# Fitting a nanobody to the strands and helices of PqqD

A site built from β-strands and neighbouring helices poses a mixed chemical problem: a binder must cover nonpolar side chains without leaving backbone groups or charges buried and unpaired. The target here was coenzyme PQQ synthesis protein D (PqqD) from Ruminococcus, and the binder was a nanobody (VHH).

Target sequence: MKLDPRFLTHETKGEHYMISTSNTSFKGIVKNNETAAFIIECLKSDITESAVVDKLLAEYKDADRKTVERDVTNTISKLRSIGAINE

Starting nanobody: DVQLVESGGGLVQAGGSLRLSCAASGFTFRDYITYWGRQAPGKGREWVSGIFGEDDDTAYASSVKGRFTISRDNAKNTLYLQMNNLKPEDTALYYCARDDDTGGTAMTFLKAHWGQGTQVTVSS

Here is the predicted structure of the unmutated complex.
């Protein structure tokens, strides 16, 4: 799975945004927390959900695996709901 | 009440330039994510360019990068779009917008206030 290239990411002063730029069902701007932004950065290359989980656990060494798995699943589900994922 | 009023559109030849303005009332541009969008006849809305914080904190759609420059004058509470090297495919209704940033969950879909727009027509 991979982030649809019609979605642009932007980061400033610790704030993370994703912008639908054209011809998507979703039209607008999404404000993301640090975890969602990390997941979205992983998705800029073709990757599996389990590999995203592994990358998050490597970056945030004190993170709980069950919490990370839930957050990754929920974030990918939201991204799919707005057409932001290419399978 | 939030109000956005665009101006500066018109008819221009390909290769030409225009500067669009958006005057805001009821809020201060500095405090919000503000941007330009456009809609060509029979097409969906397209995001063009935005300012996300400080005046230098800008982003552009790939179709306009290097040709368009977004800026704002906080003293005049006005957002600008300088459009250079215009092409017929830039023909559209251009509108400015403000997103309502209500603060944070993991992913928050921002709602936008839109102006009524200003027409730009680029002849070949």

All structures and outcomes below were computed from a model and, although plausible, remain untested by experiment. Numbering runs sequentially along each chain, not by an antibody scheme. Residues belong to the nanobody unless assigned to the target. Each step applied several swaps to the running best and was compared with it.

## CDR2 and CDR3

In step 1, Phe52Asn/Thr108Tyr/Leu110Trp was predicted to destabilize the complex. It removed an aromatic ring from the CDR2 loop and added bulky aromatics to CDR3. Neither the start nor the variant had a reliable binding geometry, so contacts could not explain the difference.

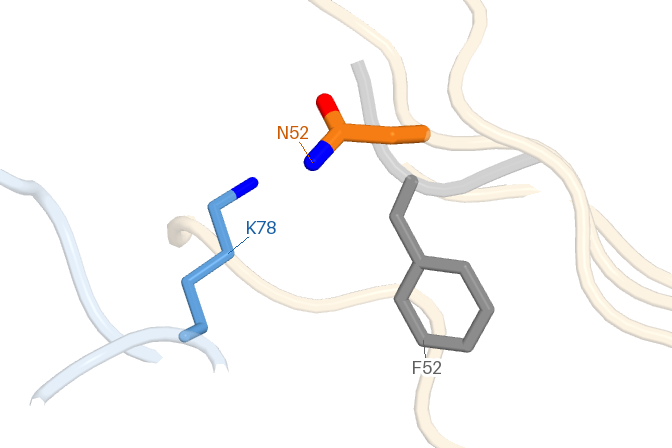
Phe52Asn near target Lys78, with the old binder laid onto the new pose; close-ups show old side chains in gray, new ones in orange and target residues in blue. These views use one predicted model apiece and draw its polar contacts as dashes; the description keeps to bonds found in a majority of the models.

Step 2, Phe52Asn/Asp99Trp/Thr108Gln, was also predicted to destabilize the complex. The same ring-to-amide change came with different CDR3 swaps, and the nanobody's placement stayed uncertain.

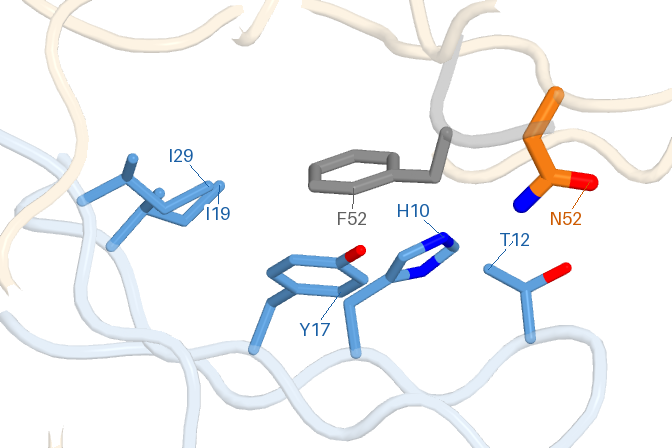
Phe52Asn with target His10, Thr12, Tyr17, Ile19 and Ile29.

Phe52Leu/Asp57Glu/Ala106Ser gave a predicted destabilization in step 3. Keeping position 52 nonpolar, lengthening the acid at 57 and adding a hydroxyl at 106 did not produce a well-defined complex. The start remained the running best.

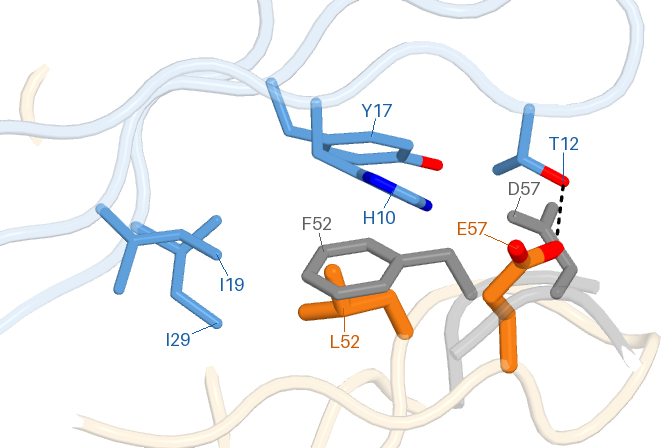
Phe52Leu/Asp57Glu with target His10, Thr12, Tyr17, Ile19 and Ile29.

In step 4, Asp57Ser/Ala106Gly was predicted to stabilize the complex and became the running best. A defined interface emerged: Ser57 in CDR2 hydrogen-bonded to target His10 and rested against target Thr12, while Gly106 in CDR3 formed a backbone-to-backbone hydrogen bond with target Asn33. Serine may have been easier to bury than a carboxylate, and glycine may have allowed a better backbone conformation, but their contributions could not be separated.

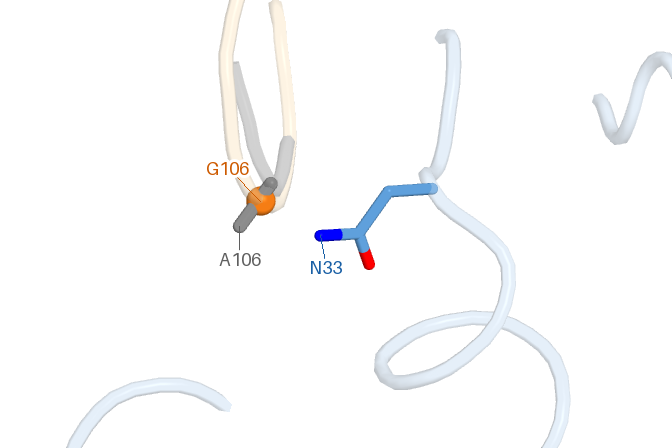
Ala106Gly beside target Asn33.

## The target strand from Ile29 to Asn32 and its surroundings

Step 5, Ser57His/Thr108Asp/Leu110Ile, was predicted to destabilize the complex greatly. In the running best, the backbones of Thr108 and Leu110 paired with those of target Lys31 and Ile29, much as adjacent β-strands do. The variant could not be placed reliably. Disturbance of this pairing, or crowding by histidine where Ser57 had fitted, could have been responsible.

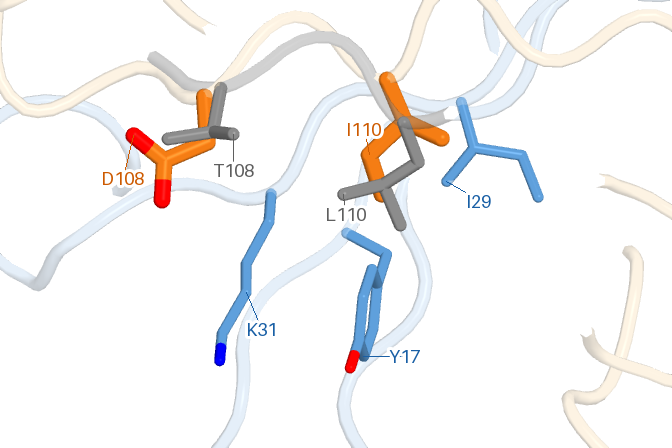
Leu110Ile/Thr108Asp with target Tyr17, Ile29 and Lys31.

A large destabilization was predicted for Tyr35His/Phe52Pro in step 6. Tyr35 in CDR1 had leaned on target Ile29, and Phe52 had covered target His10, Tyr17, Ile19 and Ile29. The defined geometry was lost, plausibly because proline offers less surface than phenylalanine and restricts the backbone, although histidine may have contributed.

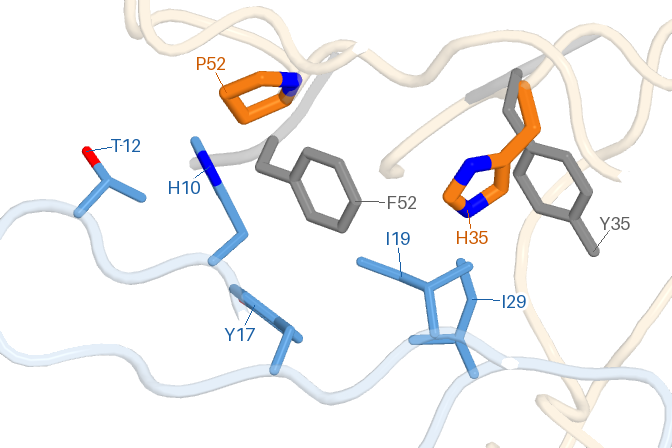
Phe52Pro/Tyr35His, with the variant laid onto the earlier design's pose, beside target His10, Thr12, Tyr17, Ile19 and Ile29.

In step 7, Asp101Tyr/Gly106Asn was predicted to destabilize the complex. It removed the CDR3 carboxylate that had formed a salt bridge with target Lys31 and replaced the flexible glycine beside target Asn33. Either loss might explain why the variant lacked a clear orientation.

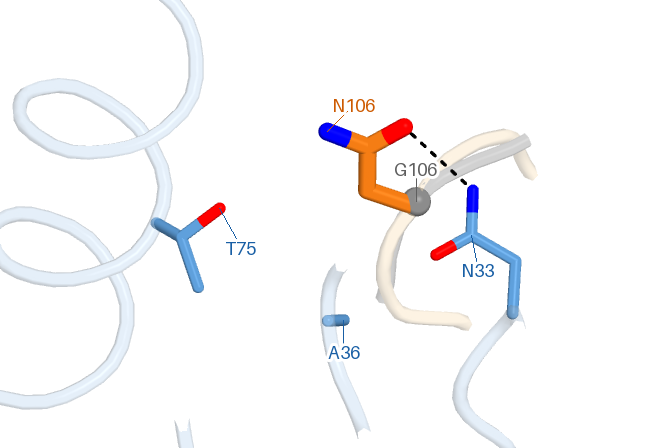
Gly106Asn with target Asn33, Ala36 and Thr75.

Phe52Asn/Phe109Tyr, in step 8, was predicted to destabilize the complex severely. Phe109 had lain against target Phe26, Val30 and Ile82. The swaps brought a hydroxyl to this nonpolar patch and took the ring from the patch under position 52. Both were plausible penalties, but the variant's contacts were too uncertain to read.

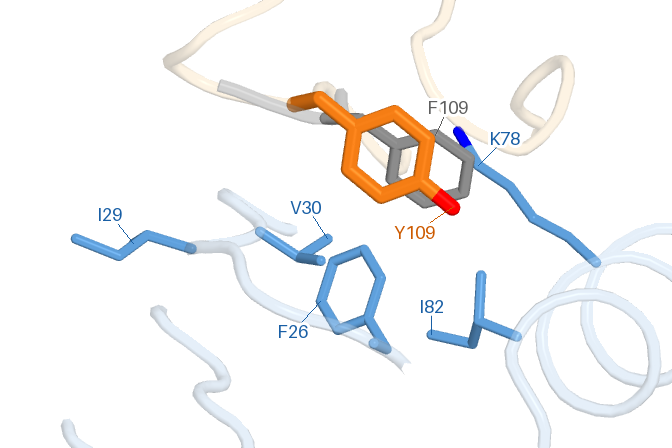
Phe109Tyr with target Phe26, Ile29, Val30, Lys78 and Ile82.

Step 9 introduced Ile33Leu/Met107Leu, which was predicted to destabilize the complex. Ile33 in CDR1 had touched target Tyr17, and Met107 had reached between target Val30 and the target's helical Thr75, Lys78 and Leu79. Both positions stayed hydrophobic, yet the placement became unreliable, suggesting that side-chain shape mattered too.

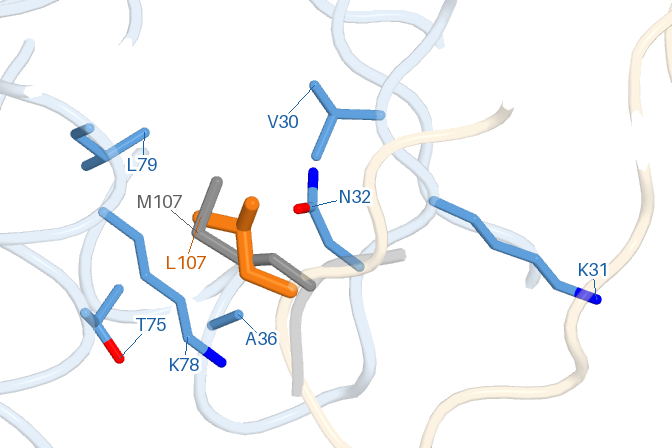
Met107Leu with target Val30, Thr75, Lys78, Leu79 and their neighbours.

For Glu54Arg/Phe109Val/Leu110Val in step 10, the prediction was a less stable complex. Glu54 had only grazed target Lys13, whereas Phe109 had covered its nonpolar patch and Leu110 had rested on target Ile29 and Lys31. No dependable geometry remained. The valines may have been too short, and arginine may have repelled the lysine.

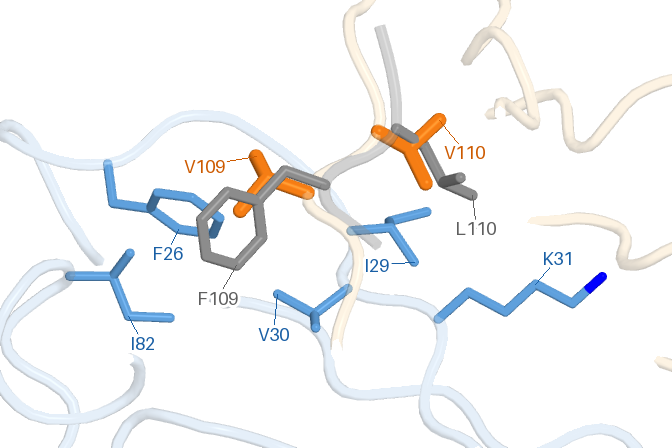
Phe109Val/Leu110Val with target Phe26, Ile29, Val30, Lys31 and Ile82.

## The target's Lys13 loop and helix face

In step 11, Asp55Glu/Asp99Ala was predicted to stabilize the complex greatly, and both swaps were carried forward. Glu55 in CDR2 kept the aspartate's hydrogen bond to target Thr12 and its contact with target Lys13, and the longer chain now also lay against that threonine. Position 99 in CDR3 only brushed target Ile29, before and after. These small contact changes did not explain so large a gain; removing a charge near a nonpolar surface may have helped.

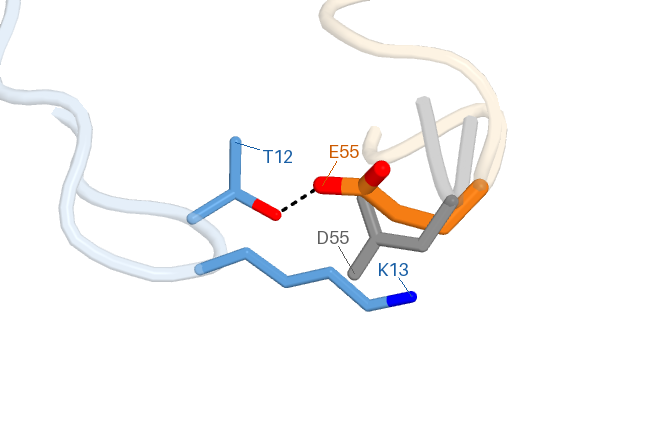
Asp55Glu with target Thr12 and Lys13.

Tyr35Phe/Glu55Phe/Phe109Leu was predicted to destabilize the complex in step 12. Phe35 still met target Ile29, but Phe55 could not hydrogen-bond to target Thr12 and touched only target Lys13. Leu109 stayed on target Phe26 while exchanging target Ile82 for target Gly28, and Met107 lost target Thr75. The cost may have come from both the missing polar contact and poorer coverage of the helix.

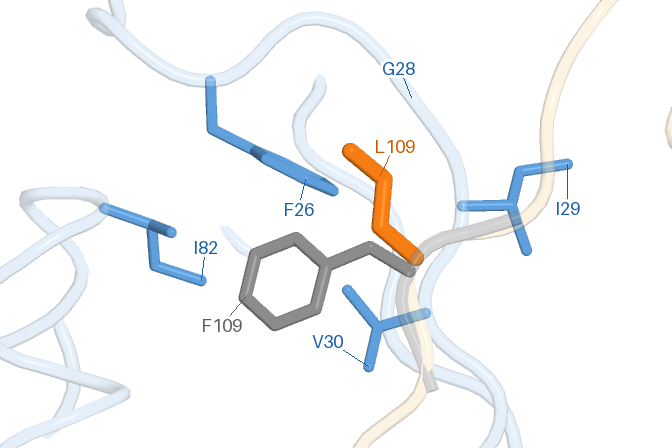
Phe109Leu with target Phe26, Gly28, Ile29, Val30 and Ile82.

Step 13, Thr58His/Asp101Gln/Met107Lys, brought a large predicted destabilization and left the interface undefined. Thr58 had scarcely reached target His10, so the other swaps were likelier causes. Glutamine could not keep the salt bridge to target Lys31, and lysine put a positive charge where methionine had occupied a largely nonpolar recess beside target Lys78.

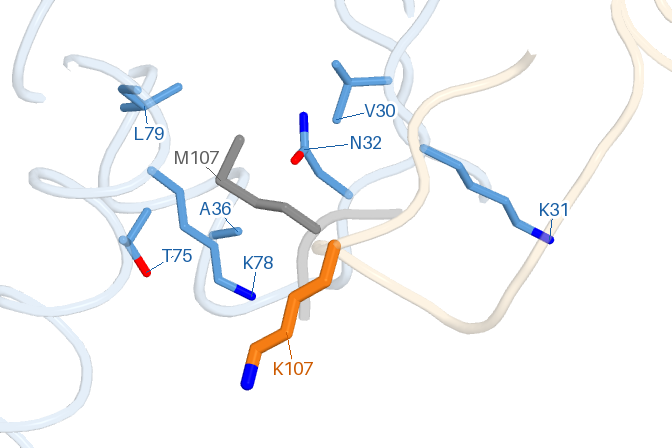
Met107Lys with target Val30, Thr75, Lys78, Leu79 and their neighbours.

In step 14, Met107Tyr/Phe109Tyr was predicted to destabilize the complex. Tyr109 retained the contacts with target Phe26 and Ile82. Tyr107 kept target Val30 and Lys78 but lost target Thr75 and Leu79, as if a rigid ring fitted less well than flexible methionine. Elsewhere, Leu110 gained target Tyr17, and Glu55 no longer lay against target Thr12.

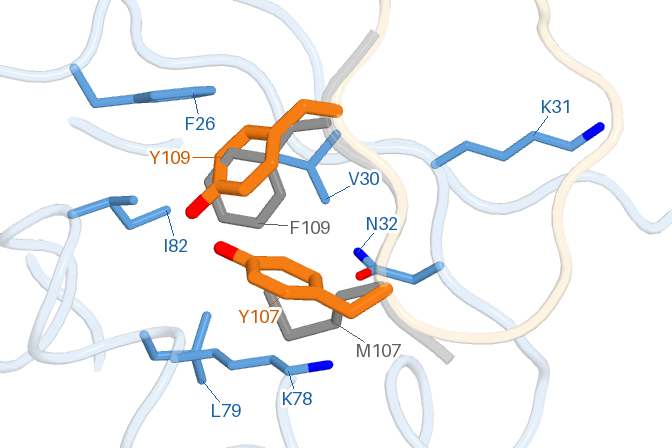
Met107Tyr/Phe109Tyr with target Phe26, Val30, Lys78, Leu79, Ile82 and their neighbours.

Gly53Asp/Thr102Pro/Thr108Val was predicted to stabilize the complex in step 15 and became the running best. Whereas Gly53 had made no lasting contact, Asp53 hydrogen-bonded to target Thr12 and lay against target Lys13. Glu54 gained a salt bridge to that lysine, and framework Ala61 reached target Thr21, although Glu55 lost target Thr12 and Met107 lost target Thr75. Val108, a residue type suited to strands, preserved the backbone bond to target Lys31. Position 102 made no steady contact in either form, so any benefit from proline was probably indirect.

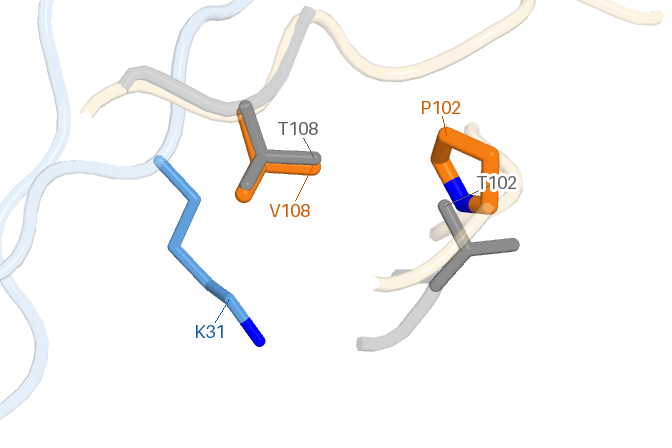
Thr108Val/Thr102Pro with target Lys31.

## The strand face around target Tyr17 and its borders

Step 16, Asp53Trp/Leu110Trp, was predicted to destabilize the complex. Trp53 hydrogen-bonded to target Glu15 and Tyr17 in place of the contacts with target Thr12 and Lys13. Trp110 kept its hold on target Ile29 and spread onto target Tyr17 and Lys31, while Met107 regained target Thr75. However, Asp101 lost its salt bridge and Ser57 its packing against target Thr12, so the added surface apparently did not repay what was displaced.

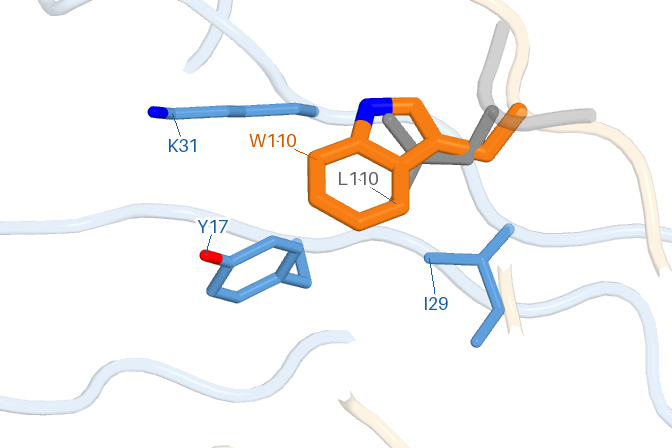
Leu110Trp with target Tyr17, Ile29 and Lys31.

In step 17, Phe52Met/Glu54Asp was predicted to destabilize the complex sharply. Met52 touched target His10, Thr12 and Tyr17 but missed target Ile19 and Ile29, which the ring had covered. The shorter Asp54 exchanged the salt bridge to target Lys13 for a hydrogen bond to target Thr12. Asp53 lost its contacts and Ala59 left target His10, suggesting that two conservative swaps had unsettled much of CDR2.

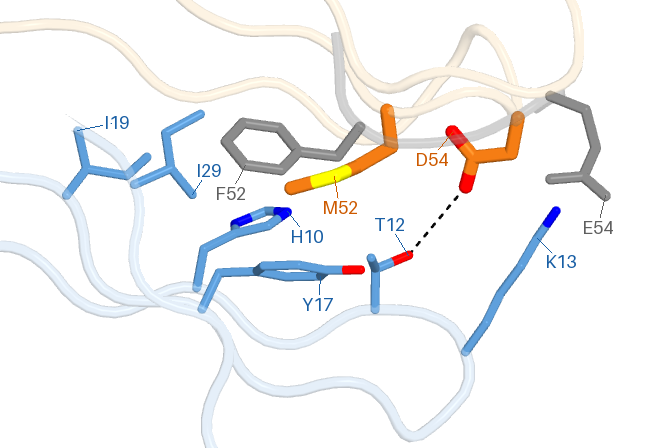
Phe52Met/Glu54Asp with target His10, Thr12, Lys13, Tyr17, Ile19 and Ile29.

Asp53Asn/Ala59Gly/Gly106Ile gave a large predicted destabilization in step 18. Neutral Asn53 did not hold target Thr12 or Lys13, Gly59 only skimmed target His10 where alanine had packed, and Ala61 lost target Thr21. Ile106 kept the backbone bond to target Asn33 and added side-chain contact there. The lost contacts pointed to CDR2, though strain from replacing Gly106 could not be excluded.

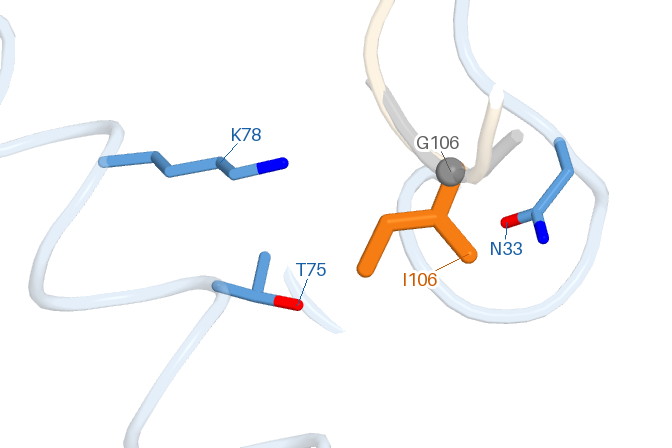
Gly106Ile with target Asn33, Thr75 and Lys78.

In step 19, Tyr35Phe/Glu55Arg/Met107Trp was predicted to destabilize the complex. Phe35 stayed on target Ile29, whereas Arg55 forfeited the salt bridge that Glu55 had by then formed with target Lys13. Trp107 added target Asn32 and Ile82 to methionine's contacts, and Trp47, Val108 and Leu110 also gained packing. Yet Gly106 lost its backbone bond, Phe52 left target Ile29 and Ala61 left target Thr21. Charge reversal, displacement by the bulky indole, or both may have outweighed the gains.

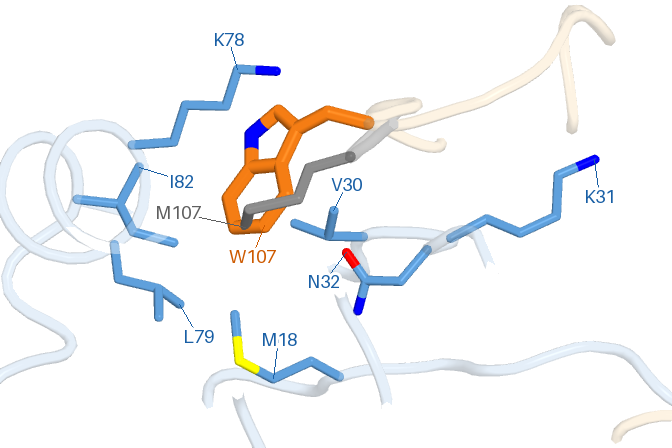
Met107Trp with target Met18, Val30, Lys31, Asn32, Lys78, Leu79 and Ile82.

## The whole interface

The best design overall came from step 15 and carried Gly53Asp/Asp55Glu/Asp57Ser/Asp99Ala/Thr102Pro/Ala106Gly/Thr108Val. Together, these swaps were predicted to stabilize the complex greatly relative to the start, and the interface was modelled with confidence.

Final nanobody: DVQLVESGGGLVQAGGSLRLSCAASGFTFRDYITYWGRQAPGKGREWVSGIFDEEDSTAYASSVKGRFTISRDNAKNTLYLQMNNLKPEDTALYYCARADDPGGTGMVFLKAHWGQGTQVTVSS

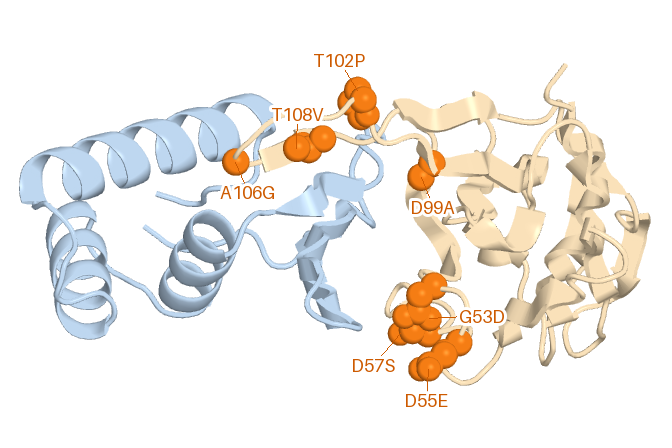
The whole final complex, with the target in pale blue, the binder in pale orange and side chains that differ from the start as orange spheres.

Because no swap was tested alone, the preferences at single positions were inferred. In CDR3, the predictions favored backbone pairing of Gly106, Val108 and Leu110 with target Asn33, Lys31 and Ile29, respectively. They also favored flexible, nonpolar Met107 and aromatic Phe109 between the target's strand and helix, an acid at 101 for target Lys31, and possibly a small neutral residue at 99.

On the strand face, they favored Phe52 over target His10, Tyr17, Ile19 and Ile29, supported by Ile33, Tyr35, Ala59 and framework Trp47 and Ala61. Small, polar Ser57 suited target His10 and Thr12, and acids at 53, 54 and 55 suited target Lys13.

The predictions disfavored designs that replaced Phe52, resized the hydrophobic side chains at 107, 109 or 110, removed the acids facing the target's lysines, or put positive charge at 54, 55 or 107. Extra bulk was not favored when it came at the expense of existing hydrogen bonds and salt bridges.